Side-chain changes in a minibinder against Natterin-3

The target was Natterin-3 from Endopterygota, possibly a single domain of it: MPAYRWLSRSAGQSMPPTAVVGGRDIDGSTIYVGRAYHEGDMLPAKVIPDKNVAYVCHNGEEHPKHDFEVLAQGEFAWEFCSNGSVPSDAVIAGQTSDGEPLYVGRVLHNGAQTVGKVQPSHGCLYIPFDGEELSFKDYEVLVIH

The starting design was a helical minibinder of 63 residues: VMDEAIYLELAMDMARKIAARYEREGELSDNSKALLREVYGRMGEGDDPELYRTLAEVLEELR

Folding the sequences together gives this model.
Amino acid sequence: MPAYRWLSRSAGQSMPPTAVVGGRDIDGSTIYVGRAYHEGDMLPAKVIPDKNVAYVCHNGEEHPKHDFEVLAQGEFAWEFCSNGSVPSDAVIAGQTSDGEPLYVGRVLHNGAQTVGKVQPSHGCLYIPFDGEELSFKDYEVLVIH
Amino acid sequence: VMDEAIYLELAMDMARKIAARYEREGELSDNSKALLREVYGRMGEGDDPELYRTLAEVLEELR
């Protein structure tokens, strides 16, 4: 059996029972770990069923996505990392159009626990937040447990 | 909803790790400094005396 799965969803569909919680938004909405295509990239996404949307970030902006995949059916942990580093057992959640792997990262910001994309070549985690793409040098990385 | 006590516990855990990295490497990003200030401002010494002292020292060094 695979260690985990990416399950296709559209906005408005229920989360699988094994969906991975990435955190909680400011208003208490649960954030699930996902990914979505955006302009040639497969990007880690924050999936918010209560808002019928997922978000990715690219080129300084937060982008809504209504078709996405949800991470499910696995055992995971979070590991503290910095400066673009990722552990060898990190979940690969996507890639840039140039083929660079992207990883799931998590931070606490403005009362939210939220997720985004770790891009090693850029030395940071990026999160979609309030219309913007914000960067963090200290973060947690989702790893296979 | 994430209540304030649960958020603070998570933030204190993150702050411990950030402070330890700062002690090894001597620098922090603006967003990491902001988290340390938030945690120090919201926690009391009784929540974790060792962390409280560590944050006071780190933030004094950072001004």

The site lay mostly on strands of the target, with loops at its edges. Binder helix 1 lay across the hydrophobic target residues F80 and L108, near the acidic D138 and E140. The following loop and the start of helix 2 met the target stretch from S135 to D138, while the binder's N-terminus reached target R24.

All structures and outcomes here were computed, with changes in binding judged from predicted interfaces rather than measured. Each design was made from the best one so far, the template, and replaced it only if the modelled interface improved.

1. R21->H, in helix 1, improved the modelled interface. The arginine had rested against target F80, hydrogen-bonded to S82 and formed a salt bridge with D138. Histidine kept the F80 contact and the hydrogen bond but let go of D138. Elsewhere, binder M2 gained a backbone hydrogen bond with target I26, and binder M14 replaced Y7 and L10 against target L108. The shorter side chain may have let the helix settle differently. H21 was carried forward.

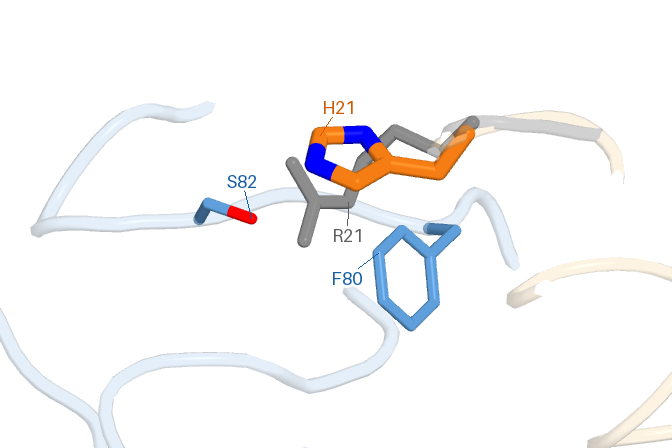
R21->H beside target F80 and S82, with the old binder laid onto the new pose; the old side chain is gray, the new one orange and the target residues blue. Dashes in these pictures mark polar contacts in a single prediction; a bond that most other predictions lack is treated as absent in the text.

2. L10->I/R63->Q also improved the modelled interface and became the template. In helix 1, leucine had touched only target Q113, whereas isoleucine reached L108 as well, and binder Y7 returned to that same leucine. The C-terminal position 63 made no lasting contact in either form. Better hydrophobic packing around target L108 is the likelier explanation, though the changes were not separated.

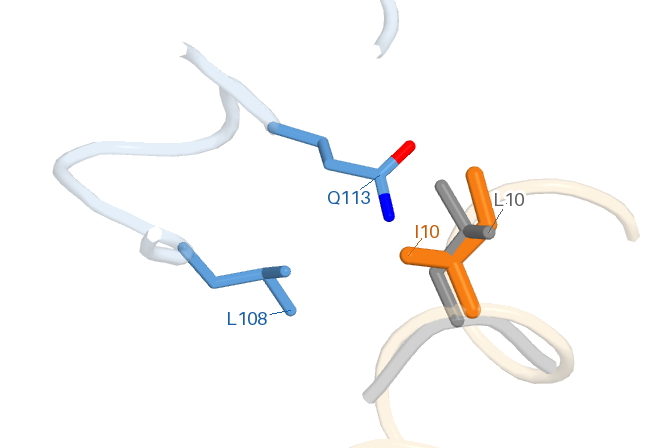
L10->I with target L108 and Q113.

3. With I10->M/I18->L, both in helix 1, the modelled interface deteriorated. Methionine met target L108 and Q113 as isoleucine had. Leucine at 18 stayed on target F80 and also touched D138, while binder L35 came away from target L108. The beta-branched isoleucines may have fitted this surface more closely, but either change could have been responsible.

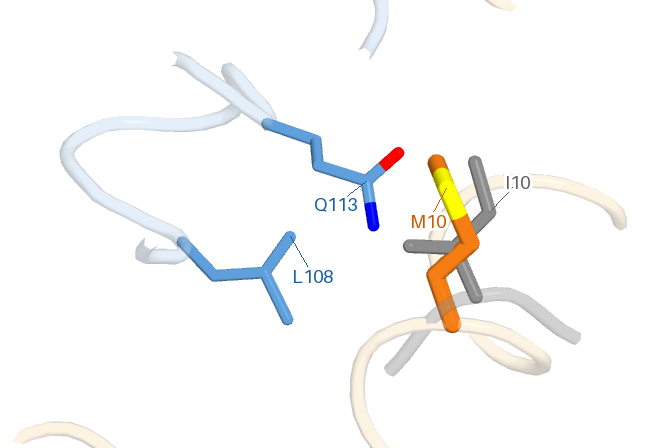
I10->M with target L108 and Q113.

4. V1->K/S29->A gave a better modelled interface, and both changes were kept. Either N-terminal residue only grazed target I26, D27 and G28. In the loop between helices 1 and 2, alanine gave up serine's side-chain hydrogen bond to target D138, retained the backbone one and added contact with target K137. Binder N31 gained a hydrogen bond to the D138 backbone. The loop may have seated better without the hydroxyl, although a contribution from the lysine cannot be excluded.

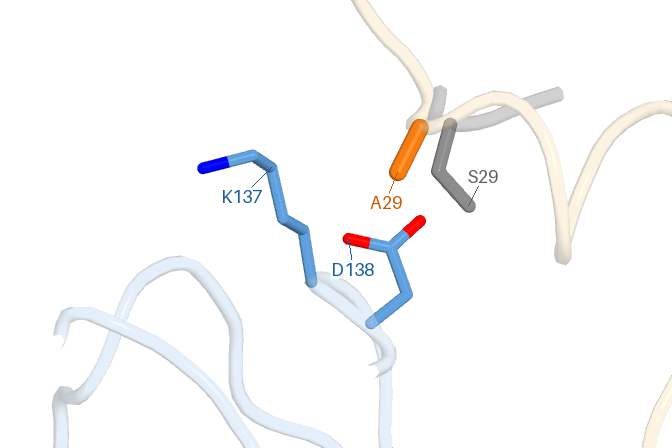
S29->A beside target K137 and D138.

5. The modelled interface deteriorated with K1->R/I10->W. The terminal arginine formed a backbone hydrogen bond with target D27, while the one between binder M2 and target I26 disappeared. Tryptophan still touched target Q113 but exchanged L108 for R24. Its large ring may have been a poor fit where isoleucine had sat, but it was never tried alone.

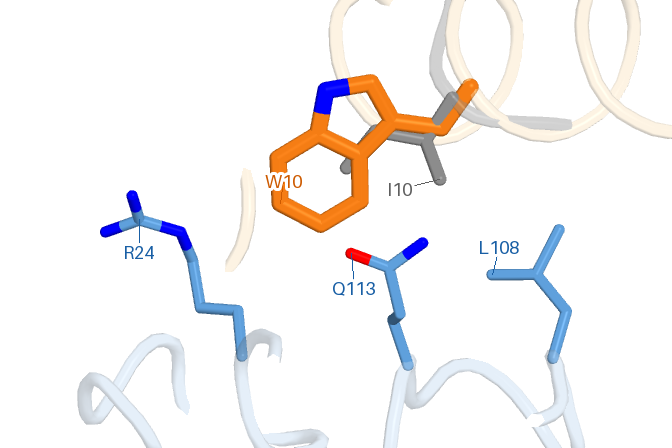
I10->W among target R24, L108 and Q113.

6. Y7->L, early in helix 1, made the modelled interface much worse. Tyrosine had spanned target L108 and G111, and leucine reached only G111. Further along the helix, binder K17 lost its hydrogen bond to the backbone of target W78. Since leucine is also hydrophobic, the length and flat face of tyrosine probably mattered, perhaps in positioning the whole helix.

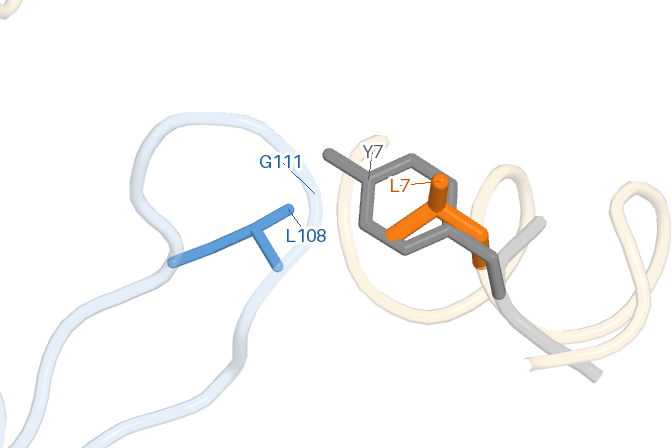
Y7->L with target L108 and G111.

7. M14->Y/S32->D brought a large deterioration in the modelled interface. In helix 1, tyrosine kept methionine's contacts with target F80, L108 and E140 and added V107. In helix 2, serine had hydrogen-bonded to target D138, and aspartate instead put a negative charge beside that carboxylate. Binder A29 also lost its backbone bond to D138 and its contact with target K137. Charge repulsion is a plausible cause, possibly compounded by the bulk at 14.

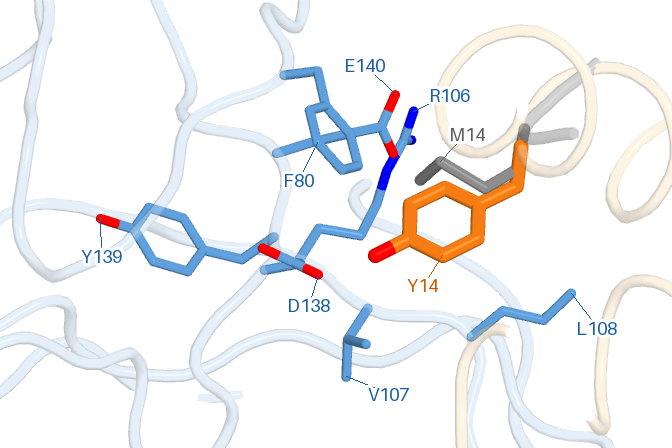
M14->Y with target F80, L108, E140 and neighbouring residues.

8. After M2->I/A29->S, the modelled interface deteriorated sharply. Near the N-terminus, isoleucine preserved methionine's contacts and added packing against target I26. Serine restored the loop's side-chain hydrogen bond to target D138 but left K137, and binder N31 and K17 lost their bonds to the target backbone. This largely reversed the loop contacts of design 4 and suggests a preference for alanine at 29, though neither design isolated it.

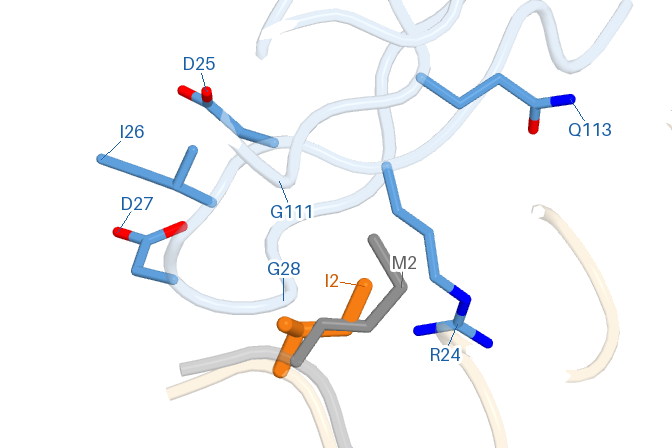
M2->I near target R24 to G28, G111 and Q113.

9. M2->T/L35->V left the modelled interface about the same, so the template stood. Methionine had lain against target R24 and G28 with a backbone bond to I26, whereas threonine made no persistent contact. In helix 2, valine still touched target L108. Binder Y7 and I10 left that leucine and binder K17 left target F80, but a new salt bridge from binder D3 to target R24 may have offset the losses.

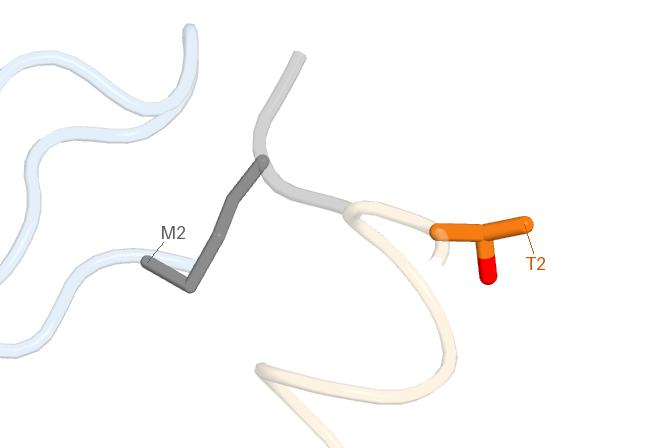
M2->T, with the old binder laid onto the new pose and no target residue near enough to draw.

10. L28->R/S32->K caused a severe deterioration of the modelled interface. In the template, the loop leucine had only brushed target D138, while the serine hydrogen-bonded to it. The variant could not be placed reliably on the target, so its contacts are unknown. Positive charges might seem suited to an aspartate, but these long side chains may simply have lacked room.

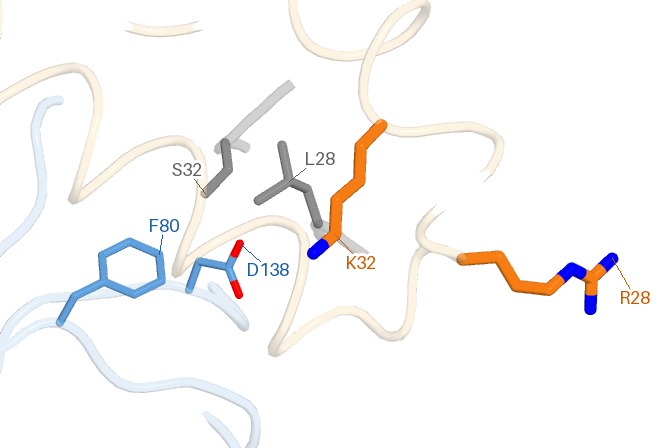
L28->R/S32->K near target F80 and D138, with the variant laid onto the earlier design's pose.

11. R24->E, in the binder's helix 1, made no appreciable difference to the modelled interface and was not kept. Neither arginine nor glutamate engaged the target consistently, which probably explains why a full charge reversal was tolerated.

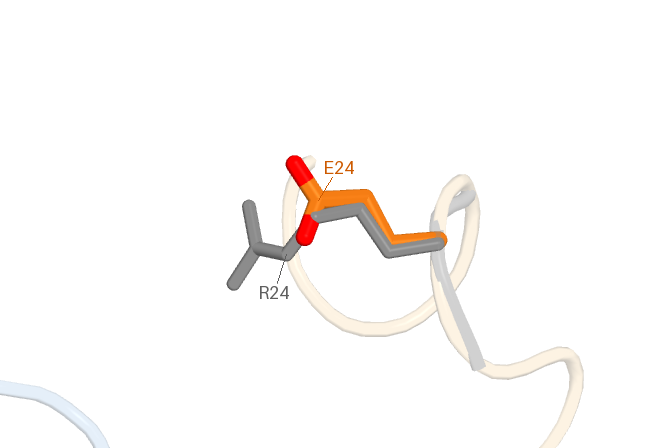
Binder R24->E, with no target residue near enough to draw.

12. The modelled interface was far worse with I6->V/S32->Y. Isoleucine in helix 1 had leaned on target R24, and serine had bonded to target D138, but the variant had no dependable pose to compare. Trimming a methyl group at 6 is chemically mild beside adding a ring at 32, so crowding by tyrosine is the stronger suspect.

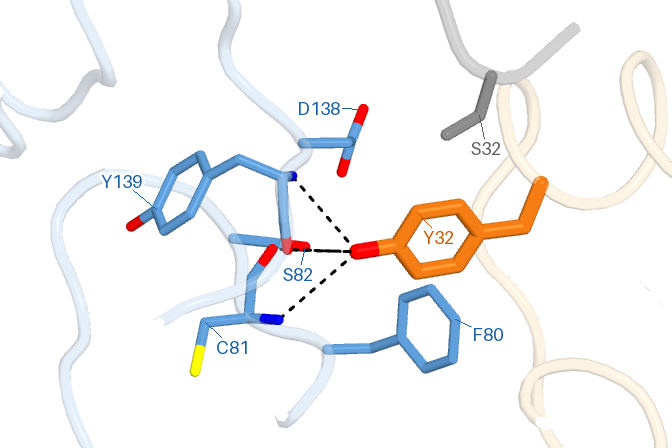
S32->Y with target F80, C81, S82, D138 and Y139.

13. S32->N alone made the modelled interface deteriorate markedly. Asparagine still hydrogen-bonded to target D138 but no longer packed against it. Helix 1 was affected too: binder I10 left target L108, binder M14 left target F80, and binder K17 lost its bond to target W78. A hydrogen bond was apparently insufficient here, and serine's small size may have allowed both helices to sit close.

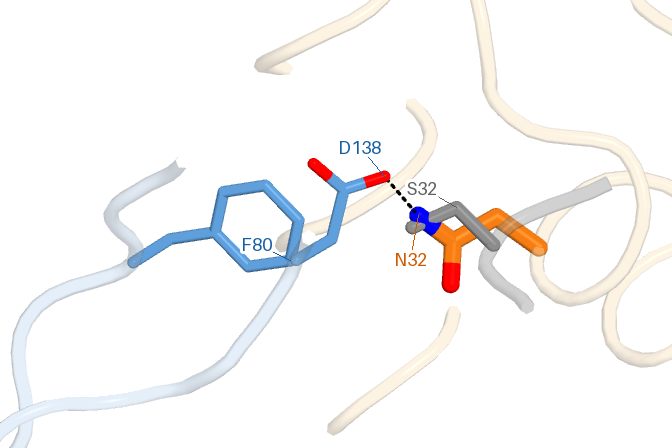
S32->N beside target F80 and D138.

14. With L28->V the modelled interface was essentially unchanged, and the template kept its leucine. Both residues made only glancing contact with target D138, so this loop position seemed able to accept a smaller aliphatic side chain.

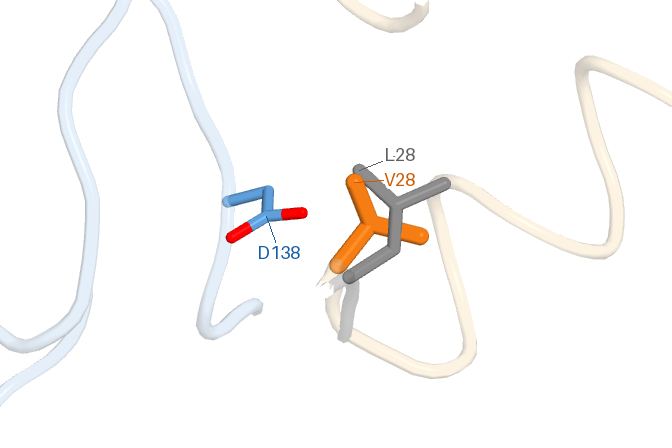
L28->V near target D138.

15. L28->H produced a far poorer modelled interface. Histidine lacked even the leucine's faint contact with target D138, and binder K17 came off target F80. These contacts do not explain so large an effect, since design 9 tolerated the same K17 loss. An aliphatic residue here may instead help to shape the binder's own loop.

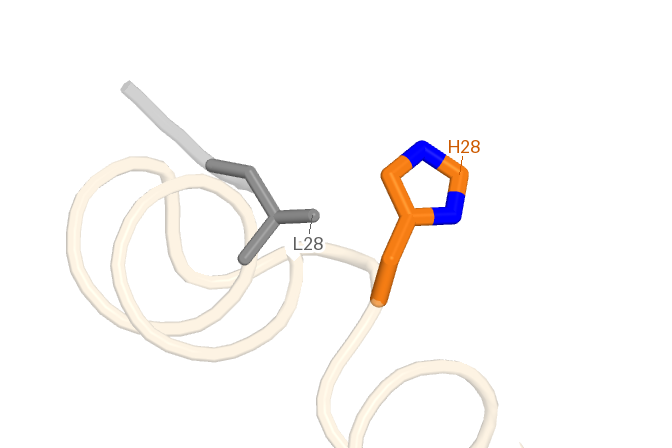
L28->H, with the old binder laid onto the new pose and no target residue within drawing range.

16. N31->Q/S32->Y, at the start of helix 2, greatly worsened the modelled interface. Glutamine stayed against target F136 but lost asparagine's bond to the D138 backbone. Tyrosine bonded to that backbone, where serine had bonded to the side chain. Binder A29 lost its contact with target K137 and its bond to D138, suggesting that the larger residues displaced the neighbouring loop.

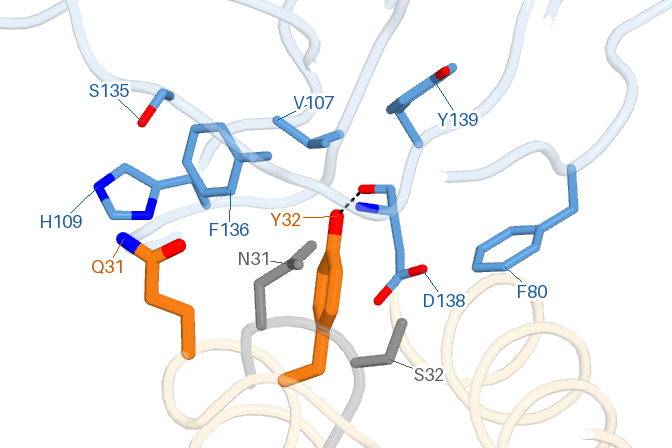
N31->Q/S32->Y with target F80, F136, D138 and surrounding residues.

17. The modelled interface deteriorated with H21->M. By this stage the helix 1 histidine contacted only target F80, and methionine did the same, although binder K17 lost its bond to the target W78 backbone. A compact ring may suit this spot better than a flexible chain, which would also fit histidine's advantage over arginine.

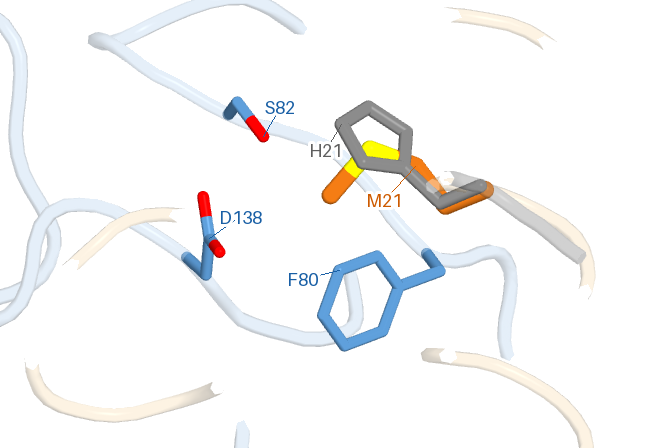
H21->M with target F80, S82 and D138.

18. L28->K led to a steep deterioration in the modelled interface. Leucine had scarcely reached target D138, and the lysine variant's placement was too uncertain to read contacts from. Together with valine and histidine, this suggests that aliphatic character in the loop mattered more than a charge complementary to the target.

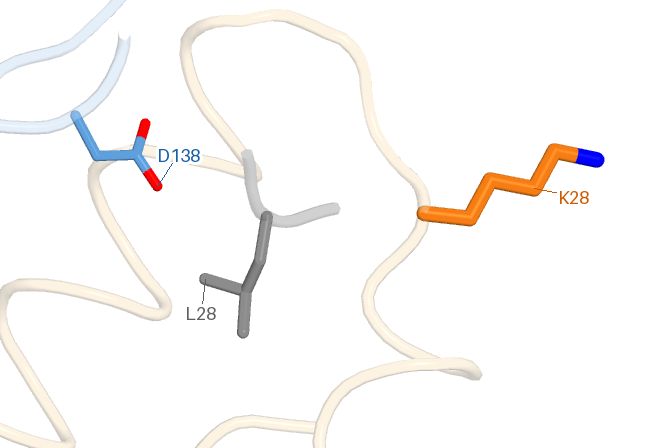
L28->K near target D138, with the variant laid onto the earlier design's pose.

19. With L28->H/S32->N, the modelled interface deteriorated heavily, as it had with each change alone. Histidine now touched and hydrogen-bonded to target S82 and D138, and asparagine kept a bond to D138 without serine's packing. However, binder A29 lost its backbone bond to D138 and its contact with target K137, and binder K17 lost its bond to target W78. The new polar contacts apparently could not make up for a disturbed loop.

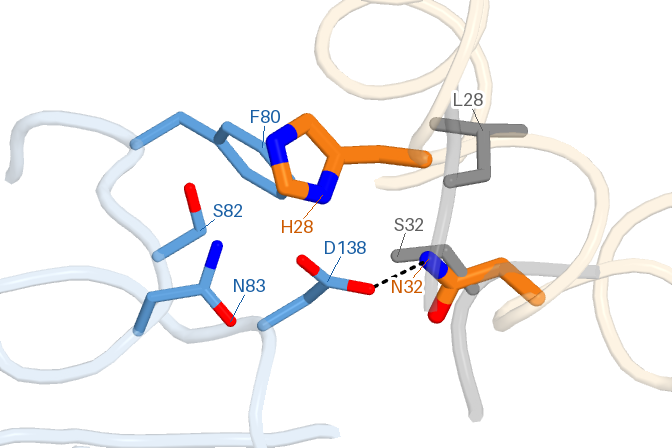
L28->H/S32->N with target F80, S82, N83 and D138.

The best overall was design 4, whose modelled interface was confidently predicted and far better than that of the start. It carried V1->K/L10->I/R21->H/S29->A/R63->Q: KMDEAIYLEIAMDMARKIAAHYEREGELADNSKALLREVYGRMGEGDDPELYRTLAEVLEELQ

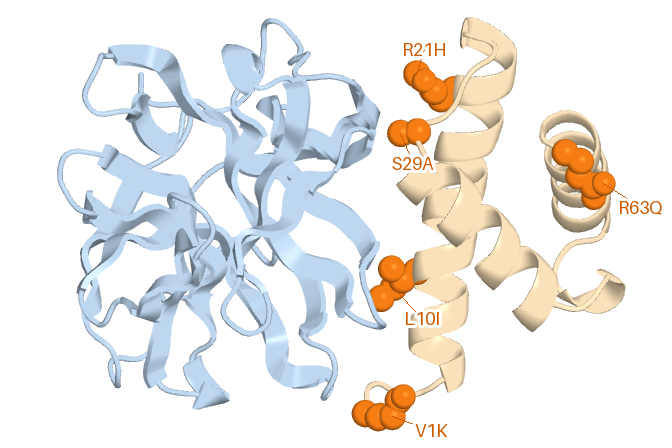
The whole final complex, with the target pale blue, the binder pale orange and the side chains that differ from the start as orange spheres.

The predictions favor a binder that covers target L108 and F80 with well-fitted, mostly hydrophobic side chains. Binder Y7, I10 and L35 gathered on L108, M14 bridged the two, and K17, I18 and H21 lay against F80. Single changes supported tyrosine over leucine at 7, and histidine over arginine or methionine at 21, while the case for I10, M14 and I18 rested on paired changes. Binder K17 also formed a salt bridge with target E140 and a hydrogen bond to the W78 backbone, and every design that lost that bond fared worse.

Around target D138, the predictions favor small residues that allow a close approach: alanine at binder position 29 and above all serine at 32, with N31 bonding to the target backbone. Position 28 did best as leucine or valine despite hardly meeting the target. The things to avoid are larger or charged residues at 32, histidine or basic residues at 28, and probably extra bulk at 10. Binder position 24 tolerated a charge reversal, and threonine at 2 with valine at 35 was likewise neutral in the model.